Researcher: The target is YusU from Bacillales: MNSQALDEFEGLVAKFTELLIGDSSPENIEKIKVWALYSHIHKTMPALTGHWNGLHPEMKAGVRELYEEVRSLNQKLKAENQKLEQQAQPDPANGQES

The starting antibody Fv, with heavy (HC) and light (LC) chains each numbered sequentially, is: VH: QVQLQESGPGLVKPSETLSLTCTVSGFLIRGGEWHWVRQAPGKGLEWLGVIYVMGYTEYNTPFTSRLTISVDTSKNQFSLKLSSVTAADTAVYYCARSDIMGDWHWGQGTLVTVSS VL: EIVLTQSPDFQSVTPKEKVTITCRASQSVGKLLHWYQQKPDQSPKLLIKHASTLQSGIPSRFSGSGSGTDFTLTINSLEAEDAATYYCQQDFAYPITFGQGTKLEIK

Co-folded model of the target and the binder:
Amino acid sequence: MNSQALDEFEGLVAKFTELLIGDSSPENIEKIKVWALYSHIHKTMPALTGHWNGLHPEMKAGVRELYEEVRSLNQKLKAENQKLEQQAQPDPANGQES
Amino acid sequence: QVQLQESGPGLVKPSETLSLTCTVSGFLIRGGEWHWVRQAPGKGLEWLGVIYVMGYTEYNTPFTSRLTISVDTSKNQFSLKLSSVTAADTAVYYCARSDIMGDWHWGQGTLVTVSS
Amino acid sequence: EIVLTQSPDFQSVTPKEKVTITCRASQSVGKLLHWYQQKPDQSPKLLIKHASTLQSGIPSRFSGSGSGTDFTLTINSLEAEDAATYYCQQDFAYPITFGQGTKLEIK
């Protein structure tokens, strides 16, 4: 994968980060990469993550903190989006087409 | 919401194998960490071991030669076999699930008595 | 193996008083320390996870603190229904271990 393709892929990851937790700072992009990859490994190969947690207790603790942070930020973003949707729909009786 | 229910014989003879099954409902048994914990009458909680789906296990040190934990994803169950039991193995046996968020969910427990 | 040592083993307490239970780990567990309440003939009930996170449905009189090796469960105004045995648990490293328990009774 050349450097242009990698830059374009980073744009996808940045947008995913913004949509998930409301911010796409470089620090948060790296957190979401770890979060997403760990989630995928744990879903498809839970024995691998289990063995890794046994070898690396401090990293197990770090992953738990990351999961709590992502959940909290996502819940906050959803609550903010609900407020913005209510402000953008002054007549709720208009109905939603989609 | 995950629910766990232990089942198996309440009485086991010394030297035989204690065998228990945990039936999981409200959640598919393919993620998470699946534990057995026991509590002898009047005593504290003792972790026995954990299984991850696809067979990775960790057993508490005193039990490594006698304990087998296994999972049957088609029945949504995981199981415990403890061989060569003695009266010291009399306890309430709990199955439990823990997850990546550090939450623990416990079954109601089942008493197993080891007696002649 | 990480040994968890609770203090006290037993305490008889007057209602409305503050109760403090400690748990000391033989090595650091970070914040991966949990507190359970257990009443007779019941399974353990998770009160606090990760040292200080109060679980949904648990009264606000319960609180937890600590990190590393020293942890505290506090009941700020004891109620009669709080008579139970309390356990700390670490799930930082295998084998997962529990404290020996602290039994609280009401005077």
């Amino acid at each position: 994968m050349n450097s242009q393709a990698l830059d374009e892929f980073e744009g996808l990851v940045a947008k995913f980060t913004e949509l998930l937790i409301g911010d796409s700072s470089p620090e948060n992009i790296e957190k979401i990469k770890v979060w997403a990859l760990y989630s995928h490994i744990h879903k498809t190969m839970p024995a691998l993550t289990g063995h890794w947690n046994g070898l690396h207790p401090e990293m197990k603790a770090g992953v738990r903190e990351l999961y709590e942070e992502v959940r909290s930020l996502n819940q906050k973003l959803k609550a903010e989006n609900q407020k913005l949707e209510q402000q953008a729909q002054p007549d709720p009786a208009n109905g939603q087409e989609s | 919401q995950v629910q766990l229910q232990e089942s198996g014989p309440g009485l086991v003879k010394p030297s035989e194998t204690l065998s228990l099954t945990c039936t999981v409902s409200g959640f598919l048994i393919r993620g998470g960490e699946w534990h057995w914990v026991r509590q002898a009458p009047g005593k504290g909680l003792e972790w026995l071991g954990v299984i991850y789906v696809m067979g990775y296990t960790e057993y508490n040190t005193p039990f490594t030669s006698r304990l087998t934990i296994s999972v049957d994803t088609s029945k949504n169950q995981f199981s415990l076999k403890l061989s060569s039991v003695t009266a010291a193995d009399t306890a309430v046996y709990y199955c439990a699930r823990s997850d990546i968020m550090g939450d623990w969910h416990w079954g109601q427990g089942t008493l197993v008595t080891v007696s002649s | 193996e990480i040994v968890l040592t609770q203090s006290p083993d037993f305490q008889s307490v007057t209602p409305k008083e503050k109760v403090t239970i400690t748990c000391r780990a033989s090595q650091s567990v970070g914040k991966l320390l949990h507190w359970y309440q257990q009443k007779p003939d019941q399974s353990p009930k998770l009160l606090i996870k990760h040292a200080s996170t109060l679980q949904s449905g648990i009264p606000s009189r319960f609180s937890g603190s600590g990190s590393g090796t020293d942890f505290t469960l506090t009941i700020n105004s004891l109620e009669a229904e709080d008579a139970a045995t309390y356990y700390c648990q670490q799930d930082f490293a295998y084998p997962i271990t529990f404290g020996q328990g602290t039994k609280l009774e009401i005077k």

Modeller: Every structure and binding outcome here comes from computation rather than measurement.

Researcher: What does LC Ile96 to Tyr, in CDR-L3, do?

Modeller: It is expected to enhance affinity greatly, and becomes the incumbent. Isoleucine makes no lasting contact, whereas the longer tyrosine hydrogen bonds to target Lys60, probably giving that charged amine a useful polar partner. Among other adjustments, LC Tyr94 gains a hydrogen bond to the backbone of target Gly50.

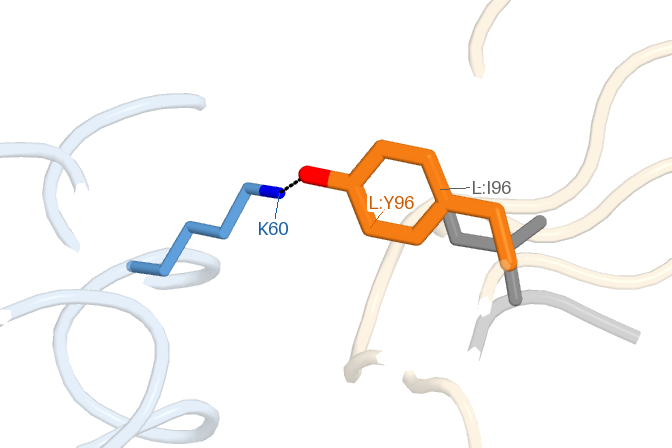
LC Ile96 to Tyr beside target Lys60, with the old side chain gray, the new one orange and the target blue. Only one of the repeated predictions is pictured each time, with dashes for its possible hydrogen bonds; some don't hold up in repeat predictions, and the text doesn't count them.

Researcher: And LC Asp91 to His, in the same loop?

Modeller: The calculation strongly disfavors it. Aspartate forms a salt bridge with target Arg64 and a backbone hydrogen bond to target Lys60. With histidine, the antibody cannot be placed reliably, plausibly because this basic patch loses its countercharge.

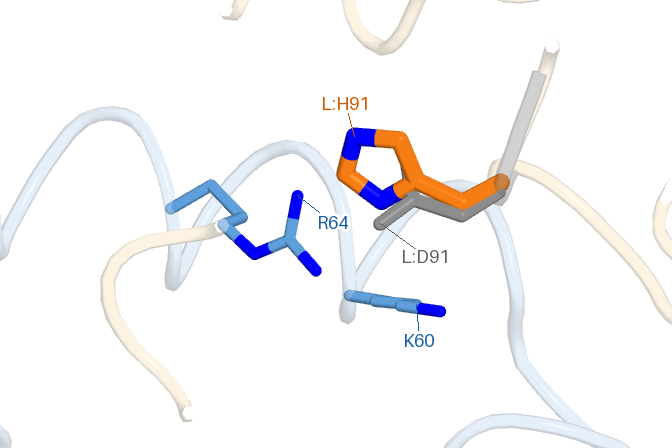
LC Asp91 to His, overlaid on the incumbent's pose, with target Lys60 and Arg64.

Researcher: What about HC Arg30 to Trp in CDR-H1, together with HC Met101 to Trp in CDR-H3?

Modeller: That variant is a poorer predicted binder. HC position 30 only grazes the target with either residue. HC Met101 lies against target Tyr67, Glu68 and Arg71; tryptophan loses the Glu68 contact, and HC Ile100 leaves target Tyr38. The rigid ring may fit less well, but neither change can be blamed alone.

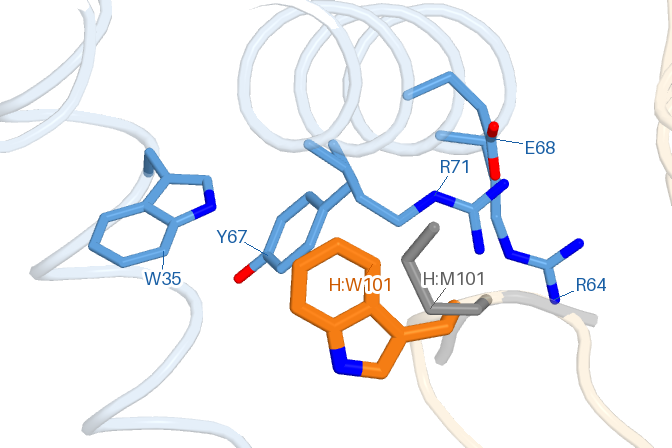
HC Met101 to Trp, with target Trp35, Arg64, Tyr67, Glu68 and Arg71.

Researcher: How does LC Leu32 to Arg, in CDR-L1, fare?

Modeller: It is predicted to bind far more weakly. Leucine rests against target Lys60, Ala61 and Arg64, while arginine yields no dependable binding arrangement. A positive charge between two basic side chains is probably repelled.

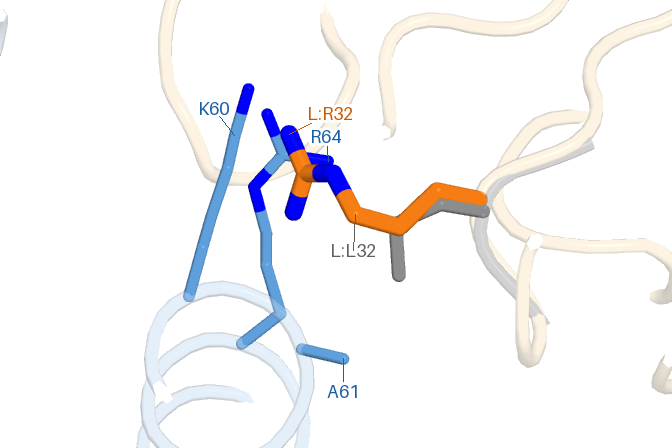
LC Leu32 to Arg, overlaid on the incumbent's pose, with target Lys60, Ala61 and Arg64.

Researcher: Suppose CDR-L3 takes both LC Asp91 to Tyr and LC Ala93 to Trp?

Modeller: The pair is expected to reduce affinity sharply. The aspartate that pairs with target Arg64 is gone, and a bulky ring replaces the alanine touching target Pro57. The new contacts are too uncertain to describe; lost charge, crowding or both could be responsible.

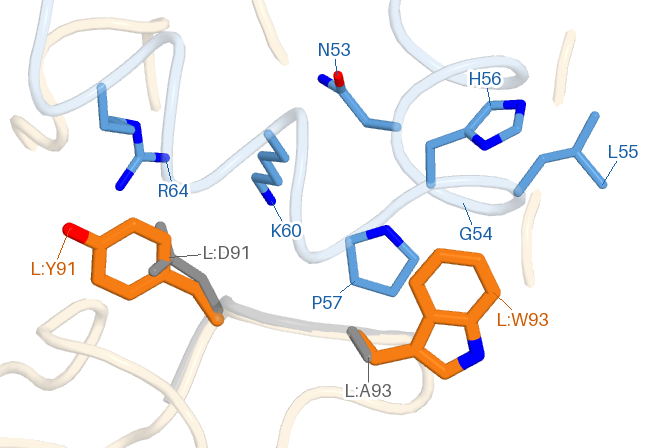
LC Asp91 to Tyr and Ala93 to Trp, overlaid on the incumbent's pose, with target residues including Pro57, Lys60 and Arg64.

Researcher: And HC Gly102 to Gln in CDR-H3, with LC Phe92 to Lys in CDR-L3?

Modeller: This combination is disfavored by the calculation. The phenylalanine covers target Pro57, Glu58 and Ala61, whereas lysine only brushes that area. Glutamine loses the glycine's faint contact with target Arg64. The antibody shifts, gaining a salt bridge from HC Glu33 to target Lys60 but pulling HC Tyr52 off target Pro46 and Ala47. Lost packing may outweigh the gains, though the two changes cannot be separated.

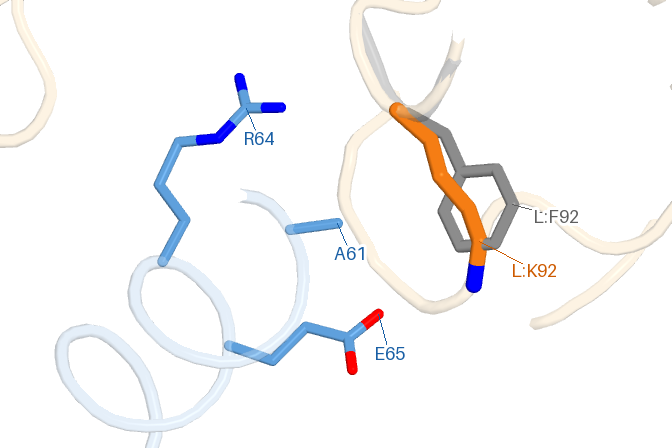
LC Phe92 to Lys, with the incumbent overlaid on the new pose, beside target Ala61, Arg64 and Glu65.

Researcher: What happens with LC Phe92 to Val alone?

Modeller: Weaker binding is predicted. Of the ring's target partners, valine keeps only Pro57, and the antibody moves so that HC Tyr52 and Tyr56 leave target Gly50. This suggests that the position needs a broad side chain as well as a hydrophobic one.

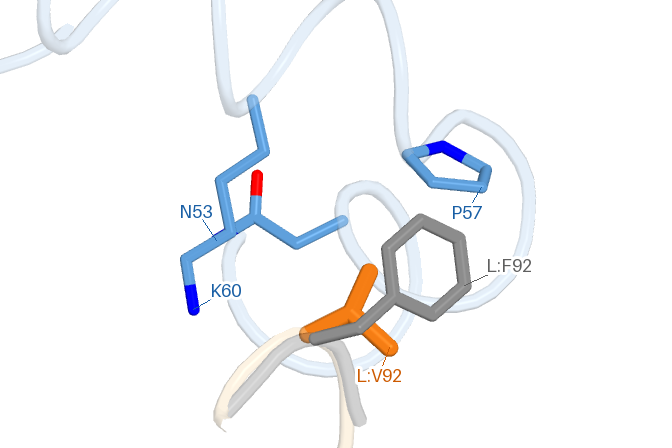
LC Phe92 to Val, with the incumbent overlaid on the new pose, beside target Asn53, Pro57 and Lys60.

Researcher: What about LC His34 to Arg, in CDR-L1?

Modeller: It makes a poorer predicted binder. Histidine just reaches target Arg64, and arginine puts a like charge beside it. LC His50 trades its hydrogen bond to target Arg64 for one to target Glu65. Repulsion probably unsettles this polar network.

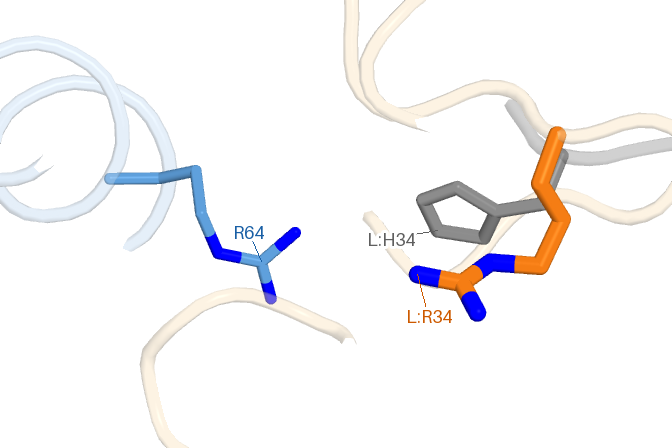
LC His34 to Arg, with target Arg64.

Researcher: In CDR-H2, how does HC Met54 to Glu compare?

Modeller: The calculation favors it, making it the new incumbent. Methionine has no stable contact, but glutamate settles against target Met45, Pro46 and Ala47 and hydrogen bonds to the Ala47 backbone. Backbone amides near the start of a helix often welcome a carboxylate, which may explain the gain.

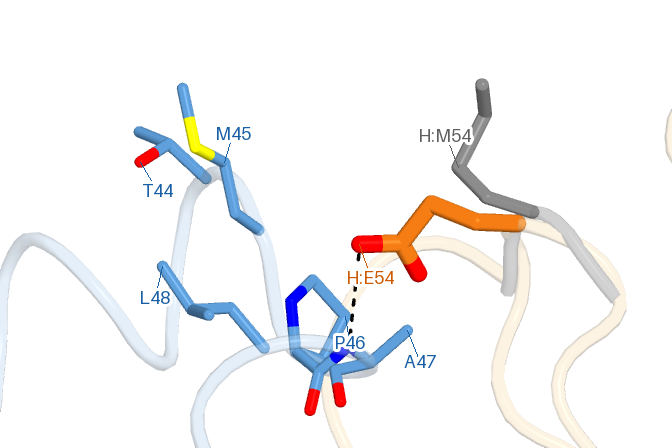
HC Met54 to Glu, with target Thr44 through Leu48.

Researcher: And LC Tyr96 to Arg?

Modeller: That is a much poorer predicted binder. The tyrosine's hydrogen bond to target Lys60 is removed, and no trustworthy pose emerges. Arginine cannot accept that bond and would probably repel the lysine.

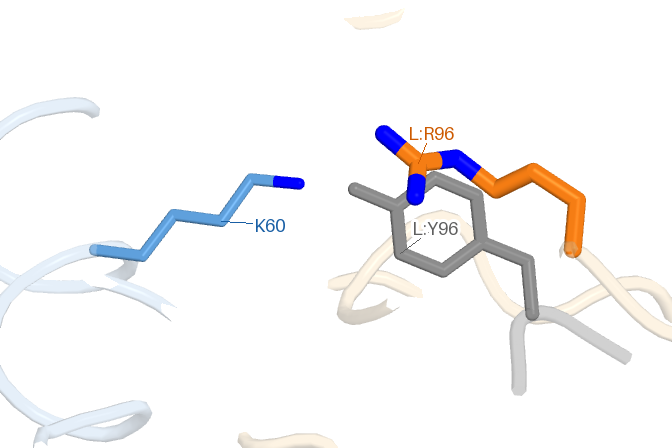
LC Tyr96 to Arg, with target Lys60.

Researcher: What comes of HC Gly31 to Asp in CDR-H1, plus LC Thr53 to Arg in CDR-L2?

Modeller: The variant is predicted to bind more tightly, and both changes enter the incumbent. The old residues only skim the target. Now aspartate forms a salt bridge with target Lys43, and arginine forms one with target Glu68, although it also lies against the like-charged target Arg71. HC Glu33 adds a hydrogen bond to target His42. Either new charge pair could contribute.

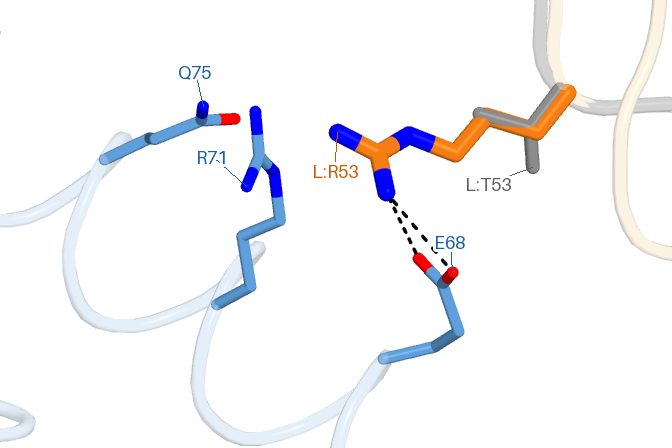
LC Thr53 to Arg, with target Glu68, Arg71 and Gln75.

Researcher: How about LC Asp91 to Arg with LC Tyr96 to His?

Modeller: Together they are heavily disfavored by the calculation. The original residues engage target Arg64 and Lys60, and their replacements leave the antibody's position unresolved. Charge reversal beside that basic pair is a likely cause, though the shorter histidine may also matter.

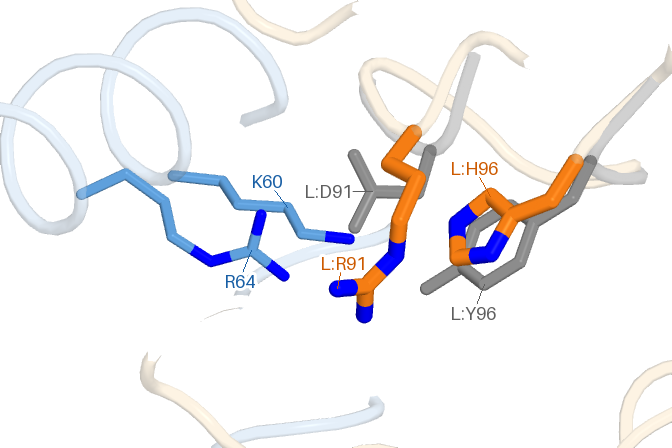
LC Asp91 to Arg and Tyr96 to His, overlaid on the incumbent's pose, with target Lys60 and Arg64.

Researcher: What does LC Arg53 to Gly do?

Modeller: Predicted affinity is about unchanged, so the incumbent keeps arginine. Glycine gives up the salt bridge to target Glu68, but also removes the like charge near target Arg71, and these effects may cancel. This hints that HC Asp31 matters more in the earlier pair, without isolating it.

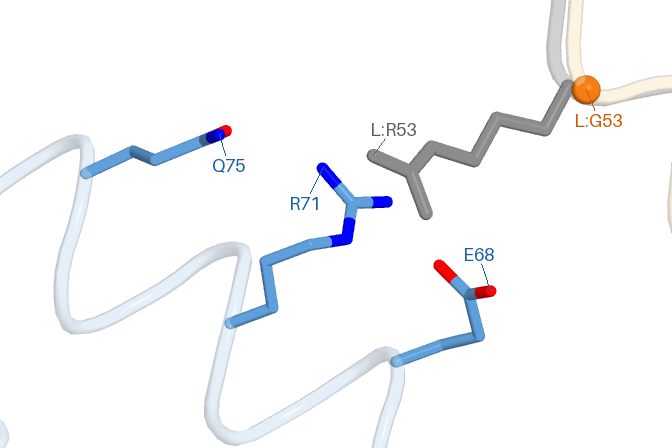
LC Arg53 to Gly, with target Glu68, Arg71 and Gln75.

Researcher: And HC Glu54 to Tyr?

Modeller: It is expected to reduce affinity. Glutamate's packing along target Met45 to Ala47 and its bond to the backbone disappear. Tyrosine, like methionine, finds no lasting contact, suggesting that this site rewards a carboxylate over hydrophobic bulk.

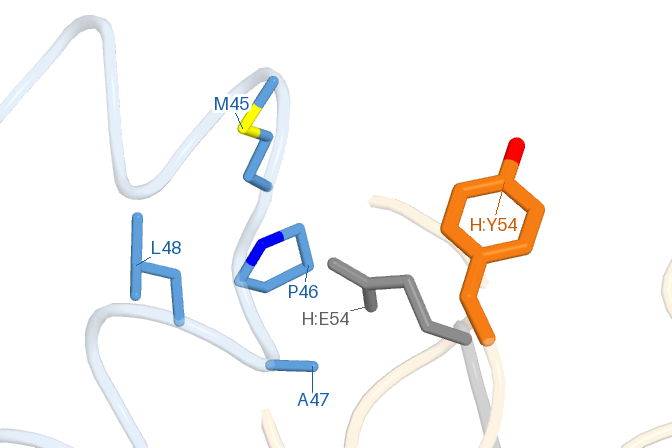
HC Glu54 to Tyr, with target Met45, Pro46, Ala47 and Leu48.

Researcher: How does HC Met101 to Glu fare?

Modeller: The calculation shows no clear preference, and methionine stays. In the incumbent it sits against target Tyr67 and Glu68, while glutamate only grazes target Arg64, Tyr67 and Arg71. Either that packing is worth little, or attraction to the arginines may offset its loss.

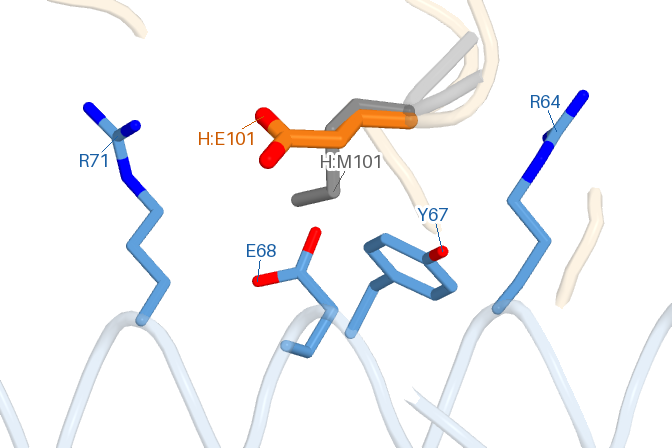
HC Met101 to Glu, with target Arg64, Tyr67, Glu68 and Arg71.

Researcher: Which design ranks highest overall?

Modeller: The incumbent carrying HC Gly31 to Asp, HC Met54 to Glu, LC Thr53 to Arg and LC Ile96 to Tyr. It is predicted to bind far more tightly than the start, with a confidently modelled interface. Its sequence is: VH: QVQLQESGPGLVKPSETLSLTCTVSGFLIRDGEWHWVRQAPGKGLEWLGVIYVEGYTEYNTPFTSRLTISVDTSKNQFSLKLSSVTAADTAVYYCARSDIMGDWHWGQGTLVTVSS VL: EIVLTQSPDFQSVTPKEKVTITCRASQSVGKLLHWYQQKPDQSPKLLIKHASRLQSGIPSRFSGSGSGTDFTLTINSLEAEDAATYYCQQDFAYPYTFGQGTKLEIK

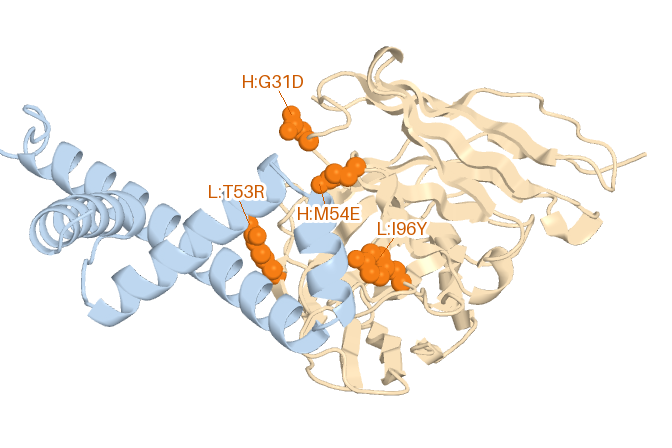
The whole final complex, with the target pale blue, the binder pale orange and side chains that differ from the start as orange spheres.

Researcher: So what does this target want from a binder?

Modeller: Above all, the predictions favor complementing target Lys60 and Arg64, with an acid at LC 91, a hydrogen-bonding tyrosine at LC 96 and a nonpolar leucine at LC 32. Nearby, they prefer a broad aromatic residue at LC 92, over target Pro57, Glu58 and Ala61.

They also favor glutamate at HC 54 for the backbone of target Ala47 and, less certainly, aspartate at HC 31 for target Lys43. HC Tyr52, Tyr56 and Ile100 supply further modelled packing, though no variant changes them. LC 53 tolerates glycine, and HC 101 tolerates glutamate.

The predictions argue against shrinking LC 92, giving up the acid at LC 91 or HC 54, and placing positive charge near target Lys60 and Arg64.